The surface this binder covers is a shallow, mostly nonpolar patch formed by two helices of the target and the loops beside them, with charged residues around its edges. The target is an anti-sigma factor antagonist from Lentzea albidocapillata; proteins of this family bind an anti-sigma factor and so release the sigma factor it holds. The binder is a minibinder of 64 residues that lays two helices across the patch.

Structures and binding effects alike were computed, not measured; the effects are plausible, but they remain predictions.

Target sequence: MTSNPLFVVDREAVDGNLILRAAGEIDGDTVRLLDDAAAKAIESASALVVVDLTDVTFIGSTGLNELLAVTEDCRARDLTLVIAAPPGTVARRIVEISGLWDHLAVADSVSEAVSRRREHRP

Starting binder sequence: SPEIQRQIKETRAAIGKTYDEVMEIEKRAAAEGMTEASAKRLAELKDEFKVLRDKLDALVEEAN

The predicted pose of the binder on its target:
């Protein structure tokens, strides 16, 4: 996994679920690292992919657009994607501002995301 | 359909523009305080997100 000093993504499997742990800033300079990690995760044919944004400190519009695109790609492949975005994080703020709760499946933590397995839409 | 995919991309781009304007208002408010005009504009942008979100959901559902 290649890293940029401003951004890293680590992959791990937890109880058969694939977790992408991101930290740092997601913008036009770093979004490719997230895109590459997500593409590899999707190709592993996991039923659930969790994108953990707990330690992400900034998300620009290119980062938001990438999260939307990855979510749509997972849906097309019958994979569930859940974003772990605890209260108070920048990732949580984006969803609160945009109201994209129905499109971006959000959990308070990785543990919650794993226990959910599938997201219900209100 | 190629037309539905085009509309999805356009709608995501519009969501991005709306998000960028919110971020700019919040940056200005952090430096100078929230004004009545900025608060009103944020309310309008929240409504715009709802319109765009509903459009995106419909397009994605139609694409399936």
């Amino acid at each position: 996994m290649t890293s940029n000093p401003l951004f890293v993504v680590d992959r791990e499997a937890v109880d058969g679920n694939l977790i992408l742990r991101a930290a740092g800033e997601i913008d036009g300079d770093t979004v490719r690292l997230l895109d590459d990690a997500a593409a590899k995760a999707i190709e592993s044919a996991s039923a659930l992919v969790v994108v953990d944004l707990t330690d992400v400190t900034f998300i620009g519009s290119t980062g938001l657009n990438e999260l939307l695109a990855v979510t749509e790609d997972c849906r097309a492949r019958d994979l569930t994607l859940v974003i772990a975005a605890p209260p108070g994080t920048v990732a949580r703020r984006i969803v609160e501002i945009s109201g994209l709760w129905d499109h971006l499946a959000v959990a308070d933590s990785v543990s919650e995301a794993v226990s959910r397995r599938r997201e219900h839409r209100p | 359909s190629p037309e539905i995919q085009r509309q999805i991309k356009e709608t995501r781009a519009a969501i991005g523009k709306t998000y960028d304007e919110v971020m700019e208002i919040e940056k200005r408010a952090a430096a100078e305080g929230m004004t009545e005009a900025s608060a009103k504009r944020l309310a309008e942008l929240k409504d715009e997100f709802k319109v765009l979100r509903d459009k995106l959901d419909a397009l994605v559902e139609e694409a399936n």

On the target, the patch runs along the helix from S61 to A76 and over the stretch from R93 to H103. L64, L68, I94, I97 and L100 supply much of its nonpolar surface, while E72, R75, R93 and H103 offer charged or polar partners.

In the starting model, the binder's first helix placed I15 on L68, V22 on I97, and Y19 over I59, G60, S61, L64 and I94. Around them, R12 paired with E72, E26 paired with R93, and D20 hydrogen-bonded to S61. From the second helix, F49 covered I97 and S98, R53 reached G99 and L100, L56 met H103, and V60 lay against E72. Each variant below was built on the running best and compared with it.

## Variant 1: M to L at position 23

The mutation was on the binder's first helix, beside V22. Its predicted effect was positive, and the variant became the running best. M23 had made no steady contact with the target, whereas L23 rested against the target's F58. A likely reason is that leucine, nonpolar and less flexible than methionine, gave F58 a steadier greasy neighbor.

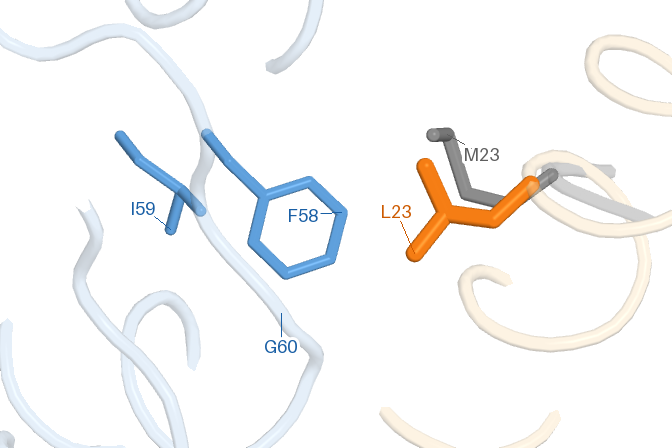
M to L at position 23, with the old side chain in gray, the new one in orange and the target's F58, I59 and G60 in blue. These views use one predicted model apiece and draw its polar contacts as dashes; the discussion ignores those that don't recur across predictions.

## Variant 2: R to F at position 53

This mutation was in the middle of the binder's second helix. Computed binding went up, and F53 was carried forward. The R53 side chain had hydrogen-bonded to the backbone of S98 and G99 while touching G99 and L100. F53 gave up those hydrogen bonds but covered L68, S98, L100 and H103. The gain probably reflects an aromatic ring suiting this largely nonpolar surface better than a charged chain. Elsewhere, E26 now touched I97 and D54 hydrogen-bonded to H103.

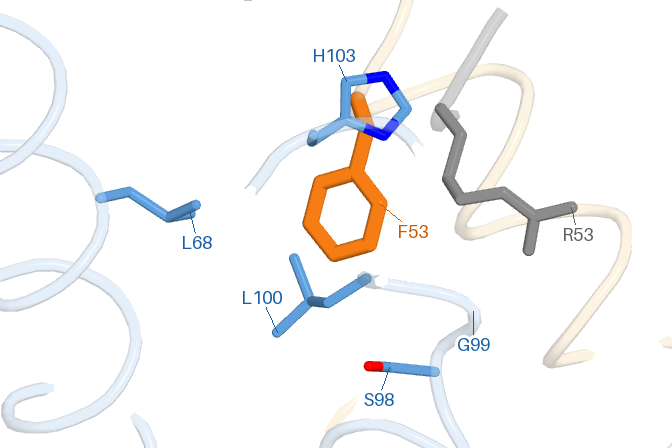
R to F at position 53, shown with the target's L68, S98, G99, L100 and H103.

## Variant 3: F to K at position 53

The same position now received a lysine. This was predicted to be strongly damaging, so the running best kept F53. K53 still touched L100 and H103, but the contacts with L68 and S98 were gone. Lysine's charge is a plausible cause, since it is poorly suited to replacing a ring against leucines.

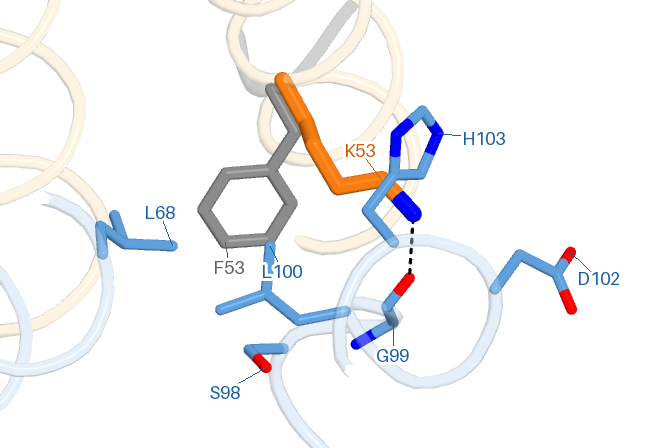
F to K at position 53, shown with the target's L68, S98, G99, L100, D102 and H103.

## Variant 4: D to K at position 57

One turn further along the second helix, an acidic residue was replaced by a basic one. The mutation was predicted to be tolerated, with essentially no change, and D57 stayed in the running best. D57 had formed a salt bridge with R75 and a hydrogen bond to H103; K57 only grazed H103. E26 also lost its contact with I97. These losses would suggest a penalty, so the contacts do not explain the neutral result.

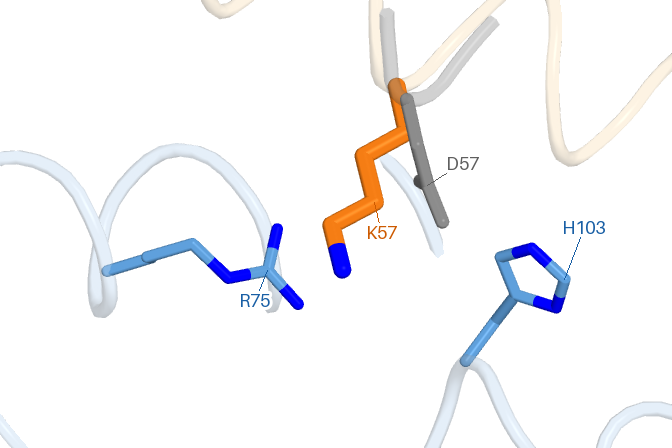
D to K at position 57, shown with the target's R75 and H103.

## Variant 5: L to I at position 23 and F to Y at position 53

Two mutations were made together, one on each helix. The predicted effect of the pair was positive, and both were carried forward. I23 left F58 and lightly touched I94 and I97. Y53 kept the contacts with L68, L100 and H103, exchanged packing on S98 for packing on G99, and added a side-chain hydrogen bond to the backbone of S98. Y19 gained a contact with S98, while D54 lost its hydrogen bond to H103. Tyrosine's mix of ring and hydroxyl may have helped, but this variant alone cannot divide the credit.

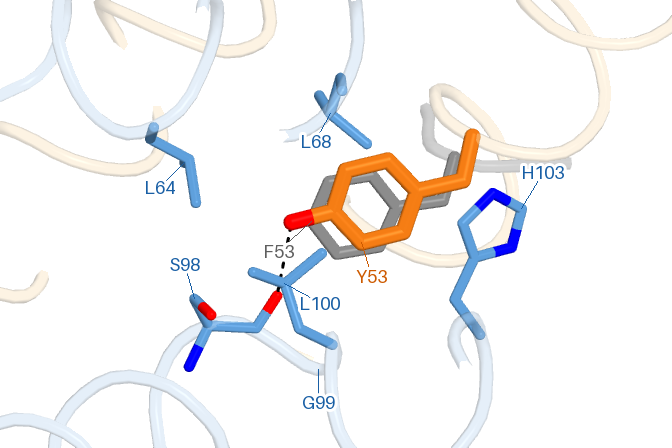
F to Y at position 53, shown with the target's L64, L68, S98, G99, L100 and H103.

## Variant 6: K to L at position 46

K46 sits on the second helix at the edge of the interface. Computed binding was practically unchanged by leucine here, and the running best kept K46. The lysine had only brushed E96, G99 and D102; the leucine brushed E96, I97, S98 and G99 just as lightly. With such slight contact before and after, the side chain probably had little influence.

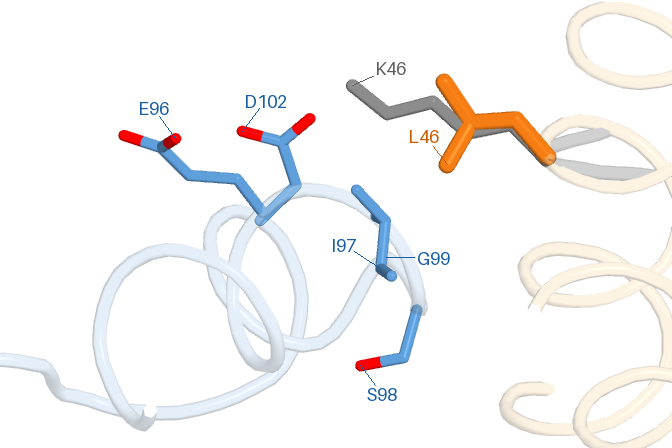
K to L at position 46, shown with the target's E96, I97, S98, G99 and D102.

## Variant 7: N to I at position 64

This mutation changed the binder's last residue, in the loose tail after the second helix. It was predicted to be damaging, and N64 was retained. N64 had made only glancing contact with A76, while I64 rested on it more firmly. The added nonpolar contact did not bring a gain, and the contacts give no clear reason for the loss.

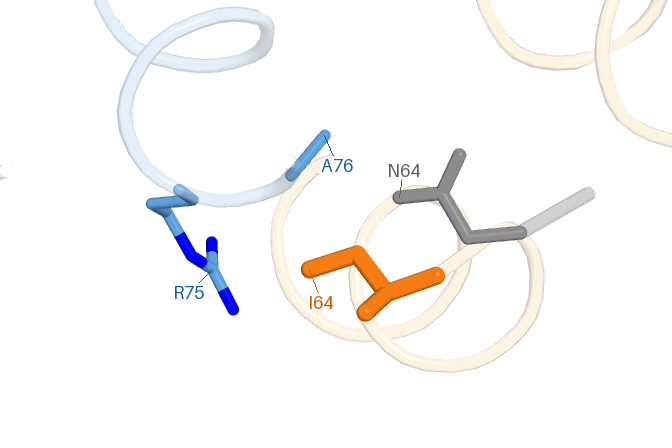
N to I at position 64, shown with the target's R75 and A76.

## Variant 8: Y to F at position 53

This mutation removed only the tyrosine's hydroxyl, with I23 left in place. The predicted effect was negative, so Y53 stayed. F53 again covered L68, S98, L100 and H103, but the hydrogen bond to the backbone of S98 was lost, as were the contacts of Y53 with G99 and of Y19 with S98. The missing polar group is the likeliest reason. This single change also shows that, beside I23, tyrosine was favored over phenylalanine.

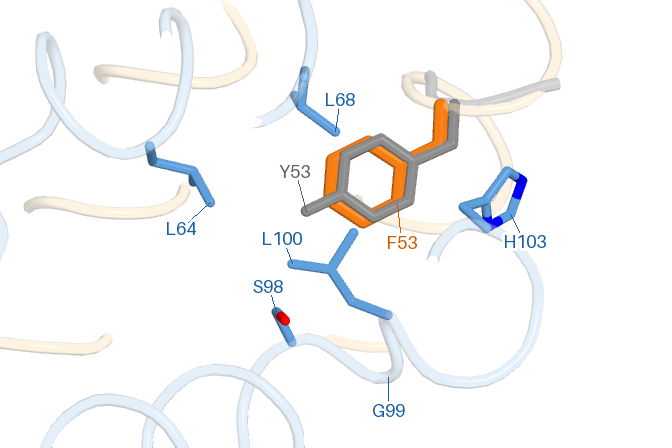
Y to F at position 53, shown with the target's L64, L68, S98, G99, L100 and H103.

## Variant 9: V to I at position 22 and K to M at position 46

One mutation enlarged a nonpolar residue on the first helix; the other replaced the edge lysine on the second. Together they were predicted to be severely damaging, and neither was kept. I22 still covered I97, and M46 now touched it too. D20 regained a hydrogen bond to S61, F49 reached L64, and D54 hydrogen-bonded to H103. Against that, I15 lost L68, Y19 lost S98, and Y53 lost its hydrogen bond to the backbone of S98. Extra nonpolar bulk near I97 may have disturbed the fit, though the two mutations cannot be separated.

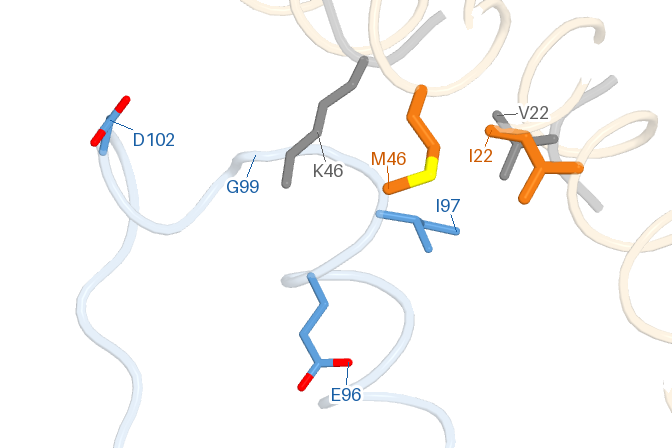
V to I at position 22 and K to M at position 46, shown with the target's E96, I97, G99 and D102.

## Variant 10: F to L at position 49 and Y to D at position 53

Both mutations removed aromatic rings from the second helix. Computed binding went down sharply, and the running best was unchanged. F49 had rested on S98, and Y53 had covered L68, G99, L100 and H103 while hydrogen-bonding to the backbone of S98. The variant's placement on the target was too uncertain for new contacts to be read. Losing two rings and adding a negative charge plausibly weakened the nonpolar center, but the share of each mutation is unknown.

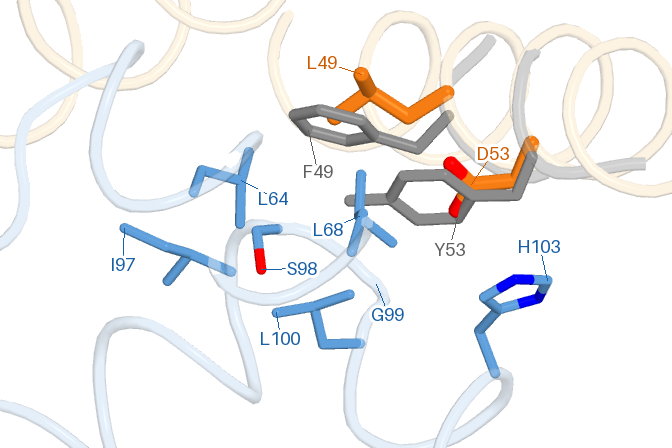
F to L at position 49 and Y to D at position 53, laid onto the earlier design's pose, with the target's L64, L68, I97, S98, G99, L100 and H103.

## Variant 11: D to L at position 20

Here a charged residue on the first helix, next to Y19, became nonpolar. The mutation was predicted to be highly damaging, and D20 remained. In the running best, D20 only lightly touched S61, and the variant gave no trustworthy pose to compare. Leucine cannot offer S61 a polar partner, which may contribute, but so light a contact does not account for so large a loss.

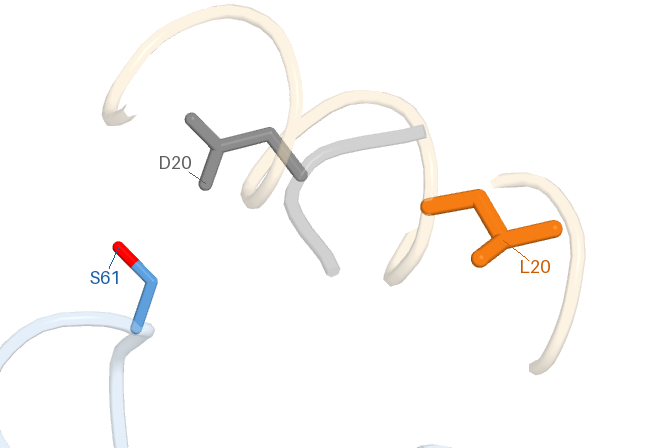
D to L at position 20, shown with the target's S61.

## Variant 12: R to K at position 12

This mutation, near the start of the first helix, kept the positive charge but changed its carrier. The predicted effect was strongly negative, and R12 was retained. R12 had formed a salt bridge with E72 and lain against N65, with its own backbone hydrogen-bonded to N65. No dependable arrangement was predicted for K12. Since lysine is also positive, charge alone was apparently not enough; arginine's larger charged group may matter.

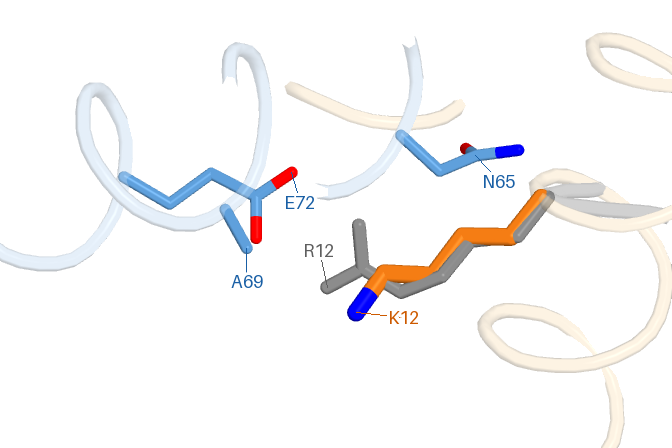
R to K at position 12, laid onto the earlier design's pose, with the target's N65, A69 and E72.

## Variant 13: L to E at position 56 and V to Q at position 60

Two nonpolar residues toward the end of the second helix became polar, one of them negatively charged. The pair was predicted to be heavily damaging and was not carried forward. L56 had covered L68, and V60 had rested on E72. The model could not settle where the variant would sit. Exchanging nonpolar surface for polar groups beside L68 is a reasonable explanation, but neither mutation was tested alone.

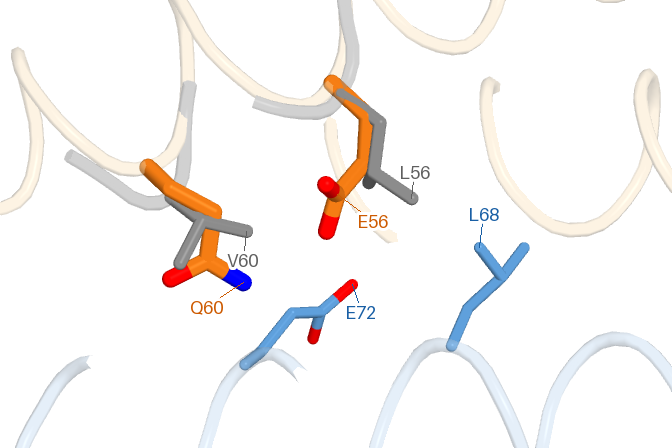
L to E at position 56 and V to Q at position 60, laid onto the earlier design's pose, with the target's L68 and E72.

## Variant 14: E to V at position 26 and N to F at position 64

The first mutation removed a negative charge from the first helix; the second put an aromatic ring on the tail. Together they brought computed binding down, and the running best kept E26 and N64. E26 had paired with R93 and touched I97, whereas V26 held no steady contact. F64 rested on A76, which N64 had merely grazed. Losing the charge opposite R93 probably hurt, but isoleucine at position 64 had also been unfavorable, so the blame may be shared.

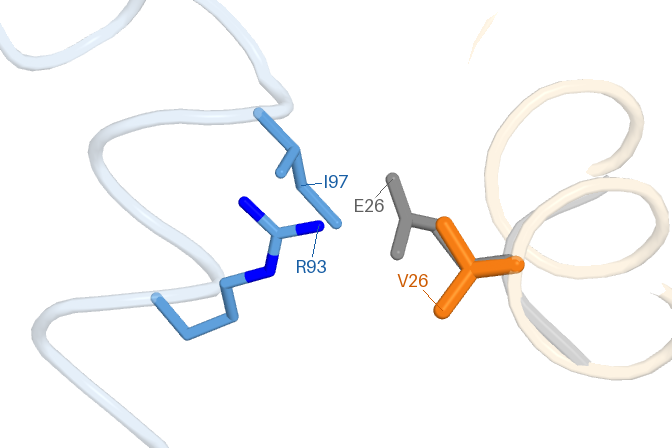
E to V at position 26, shown with the target's R93 and I97.

## Variant 15: F to R at position 49

A ring on the second helix was replaced by a long, charged side chain. The mutation was predicted to be damaging, and F49 stayed. R49 hydrogen-bonded to the backbone of I97 and touched S98 and G99, where F49 had touched S98 alone. R12 gained L68, Y19 gained I97, and D20 hydrogen-bonded to S61, but R12 lost its backbone hydrogen bond to N65 and E26 lost I97. More contacts did not mean better predicted binding; the cost of burying a charge may have outweighed them.

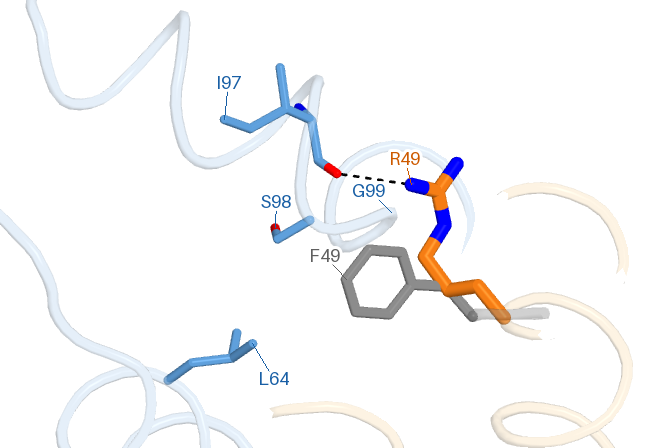
F to R at position 49, shown with the target's L64, I97, S98 and G99.

## Variant 16: D to E at position 20 and F to Y at position 49

Both mutations were conservative: one lengthened an acid, the other added a hydroxyl to a ring. Even so, the pair was predicted to be severely damaging, and D20 and F49 remained. D20 had lightly touched S61 and F49 had rested on S98, but the variant's own contacts could not be modelled with confidence. The extra length and the added polar group may both fit poorly; nothing here separates them.

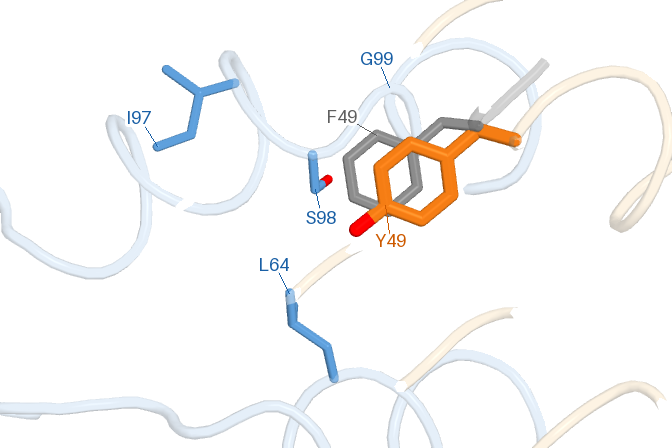
F to Y at position 49, shown with the target's L64, I97, S98 and G99.

## Variant 17: I to Y at position 23

The first-helix position beside V22 now received an aromatic residue. Predicted binding held level, and I23 was kept. I23 had only skimmed I94 and I97, while Y23 settled against F58. The new ring-to-ring contact probably just offset what was given up.

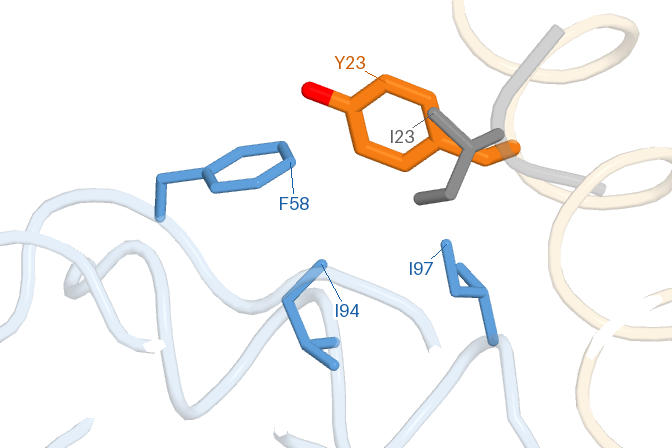
I to Y at position 23, shown with the target's F58, I94 and I97.

## Variant 18: Y to W at position 53

This mutation exchanged one aromatic residue for a larger one. It was predicted to be greatly damaging, and Y53 was retained. W53 still covered L68, L100 and H103 and still hydrogen-bonded to the backbone of S98, but it lost G99. Further away, I15 lost L68, Y19 lost S98, and D57 lost its salt bridge with R75. Tryptophan's bulk may have been too great for the site, disturbing neighboring contacts.

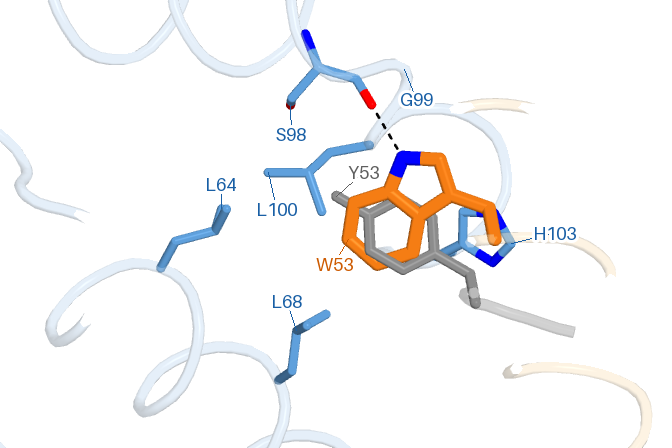
Y to W at position 53, shown with the target's L64, L68, S98, G99, L100 and H103.

## Variant 19: Y to Q at position 53

Here the ring gave way to an uncharged polar chain. Computed binding fell steeply, so Y53 remained. Q53 touched L100 and hydrogen-bonded to H103, but lost L68, G99 and the hydrogen bond to the backbone of S98. Y19 also lost S98. Glutamine can hydrogen-bond, but it lacks the ring that covered the leucines, which probably explains much of the drop.

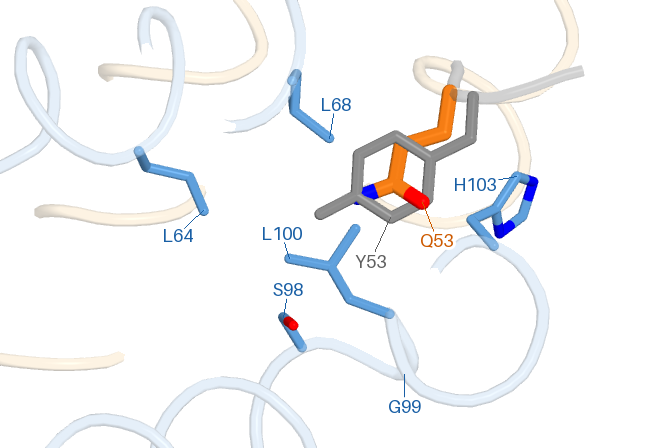
Y to Q at position 53, shown with the target's L64, L68, S98, G99, L100 and H103.

## The overall best and what this target wants

The overall best was the design from variant 5, which differs from the start by I23 and Y53. Its predicted binding was far better than the starting design's, and its modelled interface was confident.

Final binder sequence: SPEIQRQIKETRAAIGKTYDEVIEIEKRAAAEGMTEASAKRLAELKDEFKVLYDKLDALVEEAN

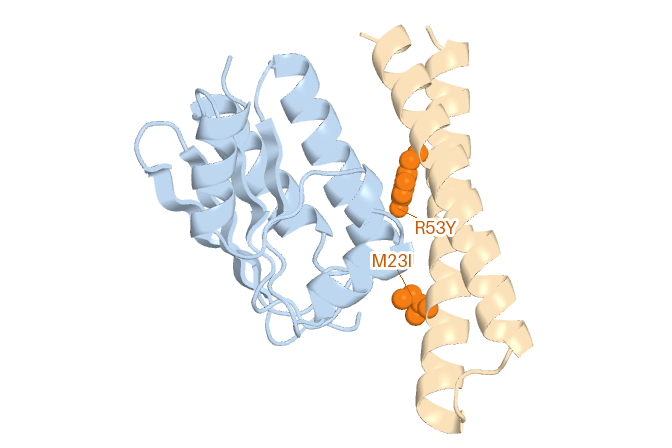
The whole final complex, with the target in pale blue, the binder in pale orange and the side chains that differ from the start as orange spheres.

The predictions favor a tyrosine at binder position 53, where a ring can cover the target's L68 and L100 and a hydroxyl can accompany it near S98. Phenylalanine was the next best choice. Arginine, lysine, glutamine and tryptophan all fared worse than the aromatic residue they were compared with, and aspartate failed alongside a second mutation. The lesson is a ring of the right size with one polar group, not simply more bulk or more polarity.

Around it, the predictions favor keeping F49 against S98; every replacement tried there lost ground, although only arginine was tested alone. L56 and V60 are best left nonpolar, with the caution that they were changed only together. On the first helix, I15, Y19 and V22 supply contacts with L68, the S61 to L64 region and I97. The first two were never mutated, and V22 was changed only in a pair.

At the rim, R12 should stay arginine opposite E72, since lysine was not an adequate substitute. D20 should stay aspartate, though its light contact leaves the reason open. E26 suits R93 by charge, but its importance was not isolated. D57 also matches R75, yet lysine there was tolerated, so a drawn salt bridge is not proof of a large contribution.

Position 23 is more forgiving: leucine improved on methionine, and isoleucine and tyrosine were predicted to be equivalent in the final setting. Position 46 tolerated leucine, while methionine was tried only within a damaging pair. The tail at position 64 is better left as asparagine than made nonpolar. Above all, the predictions advise against placing charge on the nonpolar center, and against judging a mutation by how many contacts it adds.